Substitutions in a minibinder against a DUF4351 protein

The target, a DUF4351 domain-containing protein from the Bacteroidota/Chlorobiota group (possibly just one domain of it): MGDNQFWITLQHFEEVQTMPYITSFERNAIQRGHTEGLQQGLQQGLQQGLRKSILTLLMFRFGVLTEAVTEKISAIHSAEQLEQVMALALKSESLEAFVSQLPNT

The starting binder, 93 residues long: SEEEKKIKELKKEVERKGEKLLARVRRQRRLRRQAEAAPPPPASREPLEAEVEDAMKEIYRALRRFNHGLDKLGEAVKEAKKKKKKKKKKKKQ

Here is the predicted structure of the unmutated complex.
Amino acid sequence: MGDNQFWITLQHFEEVQTMPYITSFERNAIQRGHTEGLQQGLQQGLQQGLRKSILTLLMFRFGVLTEAVTEKISAIHSAEQLEQVMALALKSESLEAFVSQLPNT
Amino acid sequence: SEEEKKIKELKKEVERKGEKLLARVRRQRRLRRQAEAAPPPPASREPLEAEVEDAMKEIYRALRRFNHGLDKLGEAVKEAKKKKKKKKKKKKQ
């Protein structure tokens, strides 16, 4: 790993740390869990948590994402698709490889 | 360097926690499908629904561990940047 790539990765990681969505996801799940229907609140929280985790992981591994990639992931509402996309984000060798394998919806 | 080694290890830990998160999501989906597919007598449905709820709690635990790993990695990155700035300052003086 070259020194330049190391420091570029560190800069992008700091940008990722300013994204508060995972904390918001946990707060939302707690607020809903005891009074409404724990399963429904936790299911919605899972979908949002997976979207945030995917975005954070991609930024961590590959750096700054385009708006197009961010919007595509934010539009996925199926937990099954989010799981598949998370698995892809963990194993892809580059952002280009990841994007080429995203579903077309 | 010690910072680079720590960051490398934390990256591997984040990846492992991400894989554990996916395993829990897949297990919960399997259990939910089992609960939906069986025509239940009332007694047998209650234990399976409890398993589905427990599996969702395990997803949240794994997600929390994944996020904690990211926090630890972020702290290591900040420390590496501070040491780089101090080394630059020393060399100029």

The site is largely helical. The binder's first helix lies against target Glu80, Glu83, Met86, Ala87 and Leu90, while its second runs past target Leu42, Leu46, Ser53 and Phe60. Both also reach the target's N-terminal region. Nothing here is measured, and every structure and effect on binding is a computed prediction. Each variant substitutes residues in the parent, the best binder so far.

What do p.Glu4Met and p.Tyr60Val do together? Binder Glu4 rests on target Phe6, near the like-charged Asp3. Binder Tyr60 contacts target Phe25 and Leu42 and hydrogen-bonds to the backbone of Leu42 and Leu46. The pair is predicted to weaken binding greatly, and no reliable complex emerges. Valine cannot make tyrosine's side-chain hydrogen bonds, but either substitution could be responsible.

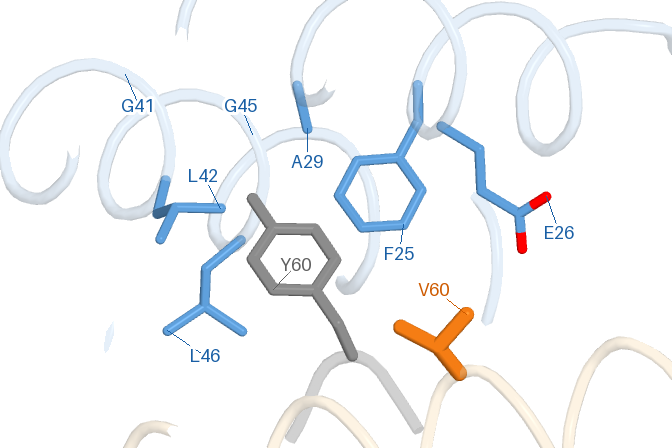
The p.Tyr60Val substitution near target Phe25, Leu42 and Leu46, with the old side chain gray, the new one orange and the target blue. Each close-up shows one of several predicted models, with close polar atoms joined by dashes; the description keeps to bonds found in a majority of the models.

What if p.Tyr60Val comes instead with p.Ile59Arg, at a residue that lies against target Leu46? Predicted binding is about unchanged, so the parent stays. The binder shifts, Arg59 and Val60 both meet Leu46, and binder Leu70 gains target Ser53. Arginine's long hydrocarbon stem can plausibly stand in for isoleucine, and Tyr60 appears replaceable in this setting.

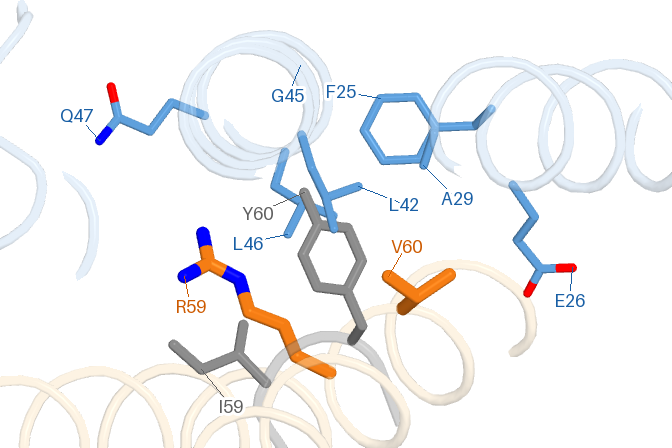
The p.Tyr60Val and p.Ile59Arg substitutions near target Phe25, Leu42 and Leu46.

How does the binder take p.Met56Leu with p.Phe66Leu? Its Met56 touches target Leu42, and its Phe66 sits against target Ser53 and Met86. The result is a large predicted loss, with no dependable placement on the target. Both positions stay hydrophobic, so reach or shape may matter at one or both.

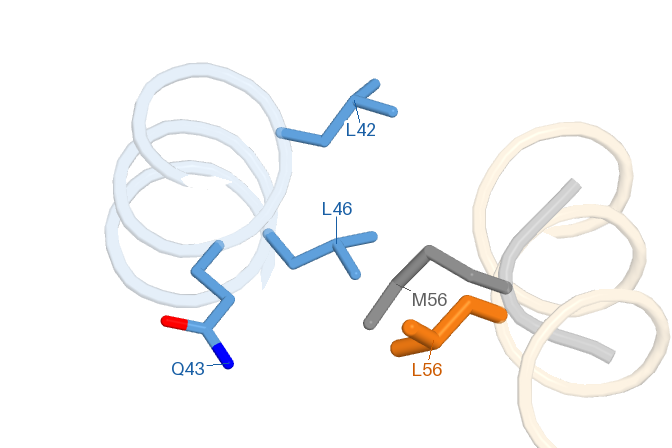
The p.Met56Leu substitution near target Leu42, Gln43 and Leu46.

What follows from p.Arg64Glu and p.Lys81Leu? Binder Arg64 grazes target Glu26, while binder Lys81 lies on target Trp7 and forms a salt bridge with Glu14. Binding is predicted to weaken sharply, and the binder's position becomes uncertain. Removing two positive charges near target glutamates, and making one of them negative, could explain this.

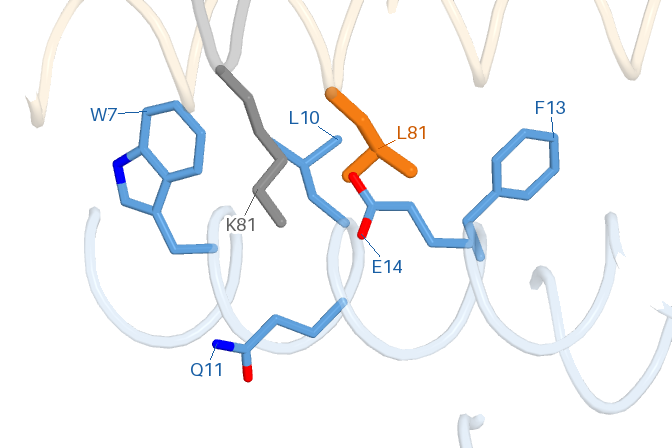
The p.Lys81Leu substitution near target Trp7 and Glu14.

How does p.Lys81Leu fare with p.Met56Leu, at the residues touching target Trp7, Glu14 and Leu42? This variant is predicted to be very harmful and gives no trustworthy complex. The lost salt bridge and the shorter side chain at 56 are both candidate causes.

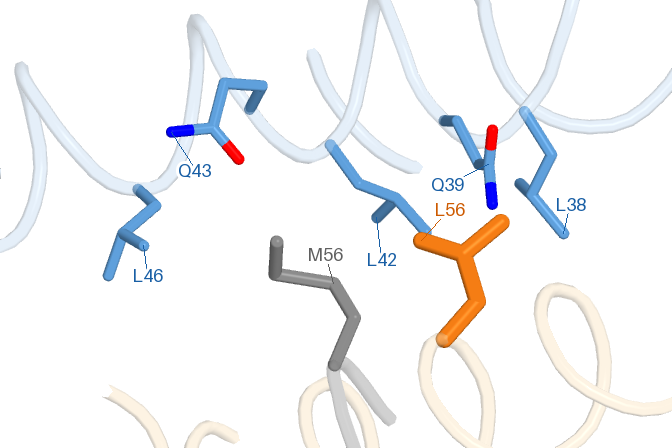
The p.Met56Leu substitution near target Leu38, Leu42 and Leu46.

And p.Lys81Leu alone, at the residue touching target Trp7 and Glu14? It brings a predicted loss, milder than either pairing, again without a reliable pose. Leucine cannot pair with glutamate, so the lysine's charge probably helps hold this parent in place.

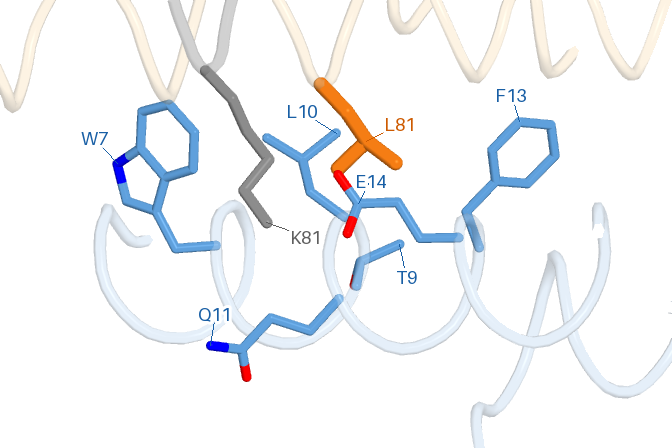
The p.Lys81Leu substitution near target Trp7, Leu10 and Glu14.

What happens with p.Leu22Phe and p.Phe66Met? Binder Leu22 nestles among target Glu83, Met86, Ala87 and Leu90, and binder Phe66 meets Ser53 and the same Met86. The predicted loss is large, and the binder finds no clear seat. A ring may crowd position 22, or be missed at 66.

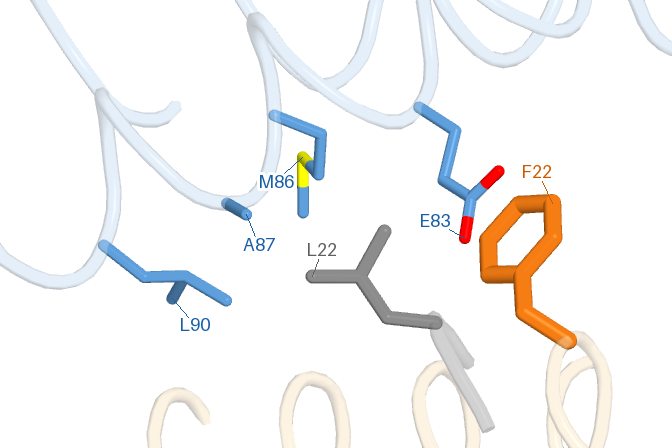
The p.Leu22Phe substitution near target Glu83, Met86, Ala87 and Leu90.

What about p.Met56Leu with p.Tyr60Val, at two residues that both touch target Leu42? The combination is predicted to weaken binding and leaves the pose in doubt. Shortening both side chains may leave that leucine poorly covered. Every variant with Leu56 has a predicted loss, though none tests it alone.

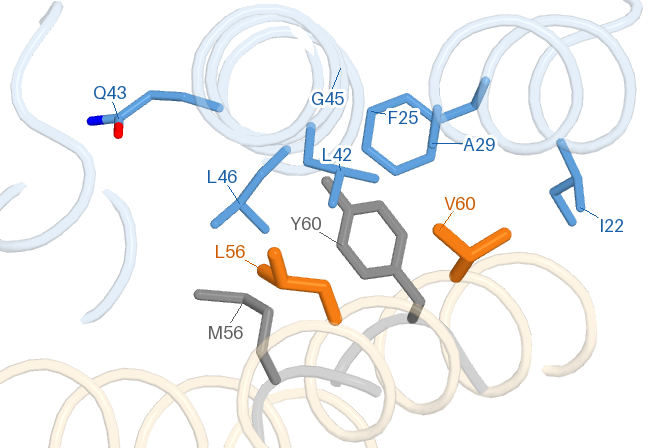
The p.Tyr60Val and p.Met56Leu substitutions near target Phe25, Leu42 and Leu46.

What is the effect of p.Lys11Gln with p.Phe66Lys? Binder Lys11 only brushes target Thr9 and Phe60, whereas binder Phe66 presses on Ser53 and Met86. The variant is predicted to be very harmful, with no convincing complex. A charge in place of a packed ring is the likelier cause, although the effects are not separated.

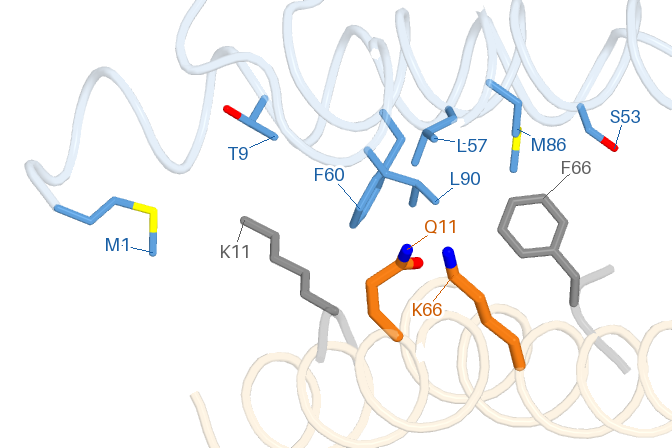
The p.Phe66Lys and p.Lys11Gln substitutions with target Thr9, Ser53, Phe60 and Met86.

What does p.Leu63His do, where the leucine scarcely reaches target Gly49 and Ser53? It is predicted to be harmless, with no clear gain, and is not kept. In a shifted pose, the histidine lies on Gly49 and hydrogen-bonds to its backbone and to Ser53. These bonds may only repay the cost of taking a polar ring out of water.

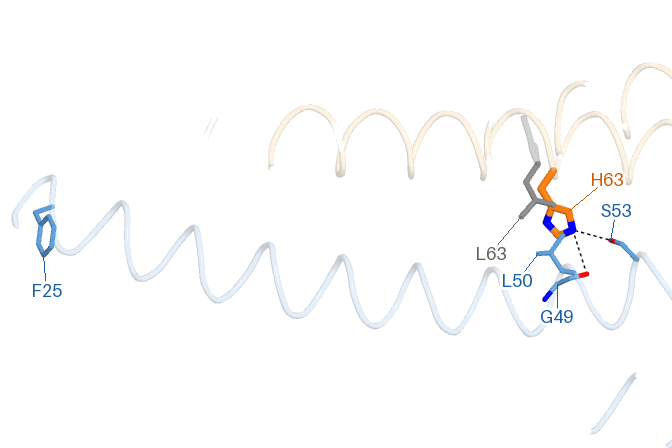
The p.Leu63His substitution near target Gly49, Leu50 and Ser53.

Where do p.Leu73Asn and p.Glu75Ser lead? Binder Leu73 leans on target Phe60, and binder Glu75 has no lasting contact with the target. A large predicted loss follows, with no reliable pose. Asparagine is probably a poor partner for the aromatic ring, though Glu75 may also support the binder's own helix.

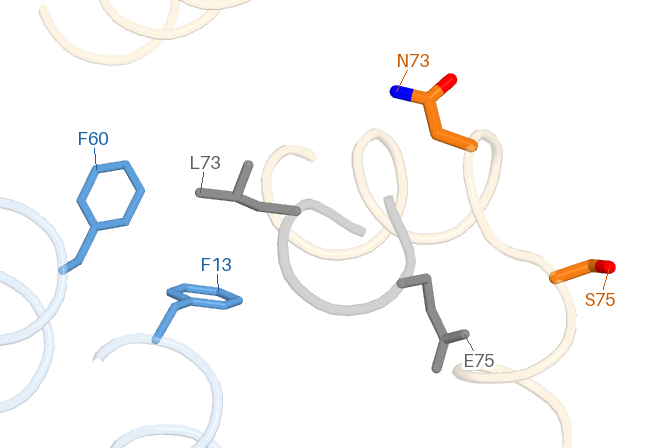
The p.Leu73Asn and p.Glu75Ser substitutions with target Phe13 and Phe60.

What if p.Leu63His, beside target Gly49 and Ser53, is joined by p.Glu15Met, at a glutamate that skims target Arg61 and Leu90? The pair is predicted to strengthen binding greatly and becomes the parent. Binder Met15 settles against Arg61 and Leu90, and His63 against Leu46, Gly49 and Leu50. The pose moves, and binder Tyr60 loses its hydrogen bond to the backbone of target Leu46. Methionine probably suits the leucine and the arginine's stem better than glutamate does. Histidine alone makes little difference, which points to Met15, but the gain may need both.

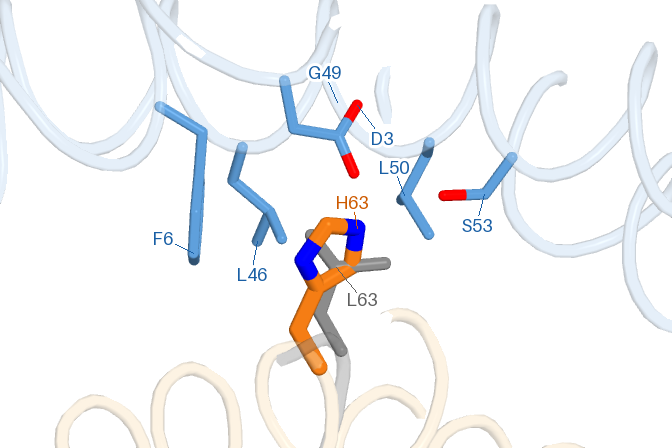
The p.Leu63His substitution near target Leu46, Gly49, Leu50 and Ser53.

How does this parent respond to p.Lys11Gln and p.Val25Leu? Binder Lys11 grazes target Phe60, and binder Val25 rests on target Glu83. The variant is predicted to be helpful, and both substitutions are carried forward. Gln11 remains at the fringe, while Leu25 keeps Glu83 and also reaches target Leu50. Binder Arg29 gains packing against Glu83. Leucine's extra length is the more plausible source of the gain, though it is not tested alone.

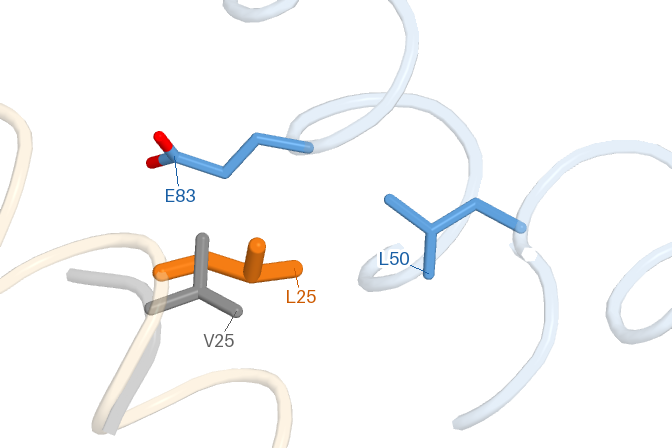
The p.Val25Leu substitution near target Leu50 and Glu83.

What comes of p.His63Ile with p.Phe66Lys? Binder His63 now lies on target Leu46, Gly49 and Leu50, hydrogen-bonding to the Gly49 backbone and Ser53. Binder Phe66 meets Ser53, Leu57 and Met86. Binding is predicted to weaken severely, and no credible complex forms. Isoleucine cannot supply those hydrogen bonds, and lysine puts a charge beside hydrophobic residues, so either could be the cause.

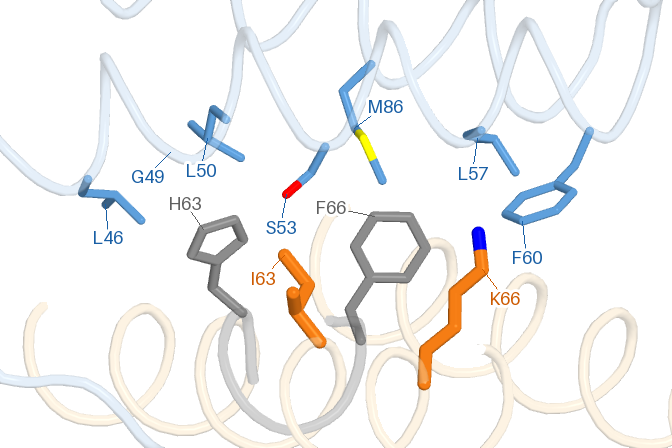
The p.His63Ile and p.Phe66Lys substitutions near target Gly49, Ser53, Leu57 and Met86.

What do p.Arg26Gln and p.Leu70Trp bring? Binder Arg26 forms a salt bridge with target Glu83, and binder Leu70 sits among target Ser53, Thr56, Leu57 and Phe60. The outcome is a predicted loss. Gln26 still touches Glu83 but cannot pair charges with it. Trp70 trades Ser53 for target Phe13, which binder Leu73 also gains, and binder Asn67 loses its hydrogen bond to Ser53. The missing polar links may outweigh the added packing.

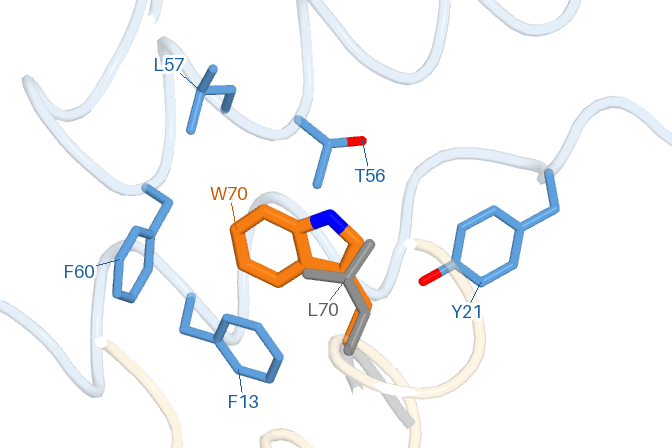
The p.Leu70Trp substitution near target Phe13, Thr56, Leu57 and Phe60.

Does p.Glu19Asp matter, at a residue that only just reaches target Leu90? It is predicted to be neutral and is not kept. Asp19 makes the same glancing contact, and binder Arg29 loses its packing on target Glu83. Keeping the charge at a marginal position probably changes little.

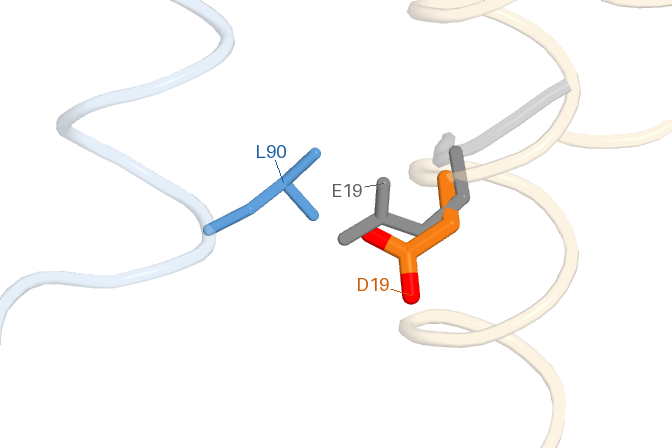
The p.Glu19Asp substitution near target Leu90.

What about p.Ser44Leu, where the serine makes no consistent contact with the target? It is a predicted gain and becomes the parent. Leu44 also stays clear of the target, but the pose shifts and binder Glu19 settles against target Leu90. The contacts do not explain the result, which may reflect a change within the binder.

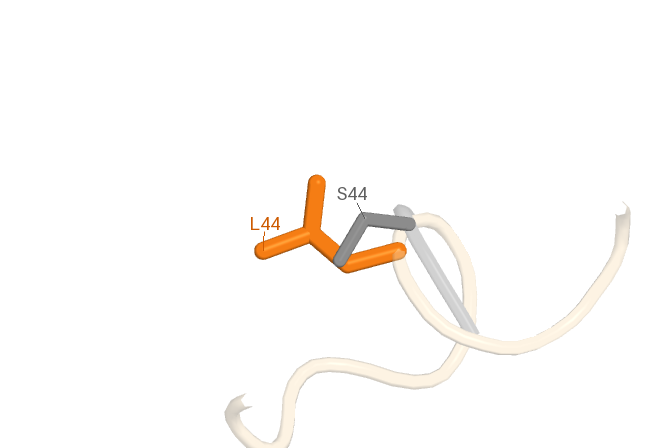
The p.Ser44Leu substitution, with no target residue close enough to be drawn.

The best design overall carries p.Lys11Gln, p.Glu15Met, p.Val25Leu, p.Ser44Leu and p.Leu63His. It is predicted to bind far more strongly than the start, with a confidently modelled interface: SEEEKKIKELQKEVMRKGEKLLARLRRQRRLRRQAEAAPPPPALREPLEAEVEDAMKEIYRAHRRFNHGLDKLGEAVKEAKKKKKKKKKKKKQ

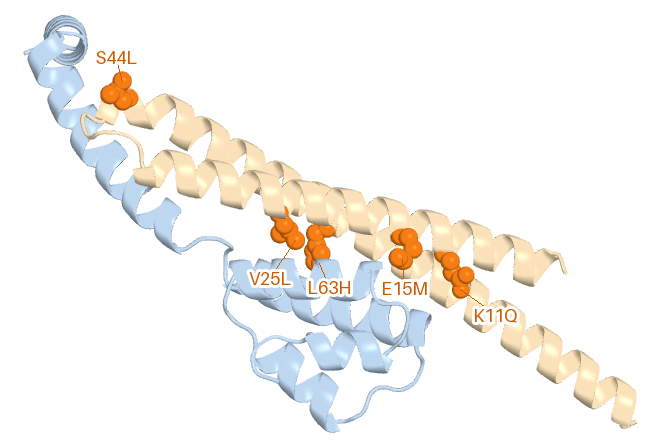
The final complex, with the target pale blue, the binder pale orange and the substituted side chains as orange spheres.

On the binder's first helix, the predictions favor hydrophobic side chains with enough reach: Met15 against target Arg61 and Leu90, Leu22 against Ala87 and Leu90, and Leu25 against Leu50. Beside them, binder Arg26, Arg29 and Arg33 supply positive charge for target Glu83 and Glu80.

On the second helix, they favor Met56 over target Leu42 and Leu46, polar His63 and Asn67 to hydrogen-bond with target Ser53, Phe66 against Leu57 and Met86, and Leu70 and Leu73 against target Phe60. Binder positions 19, 59 and 60 show some tolerance. Lys81 matters in the starting pose but lies outside the final interface. The predictions argue against replacing Phe66 or Met56, adding bulk at 22 or 70, making 73 polar, and removing charges that pair with target glutamates, although most of these warnings rest on paired substitutions.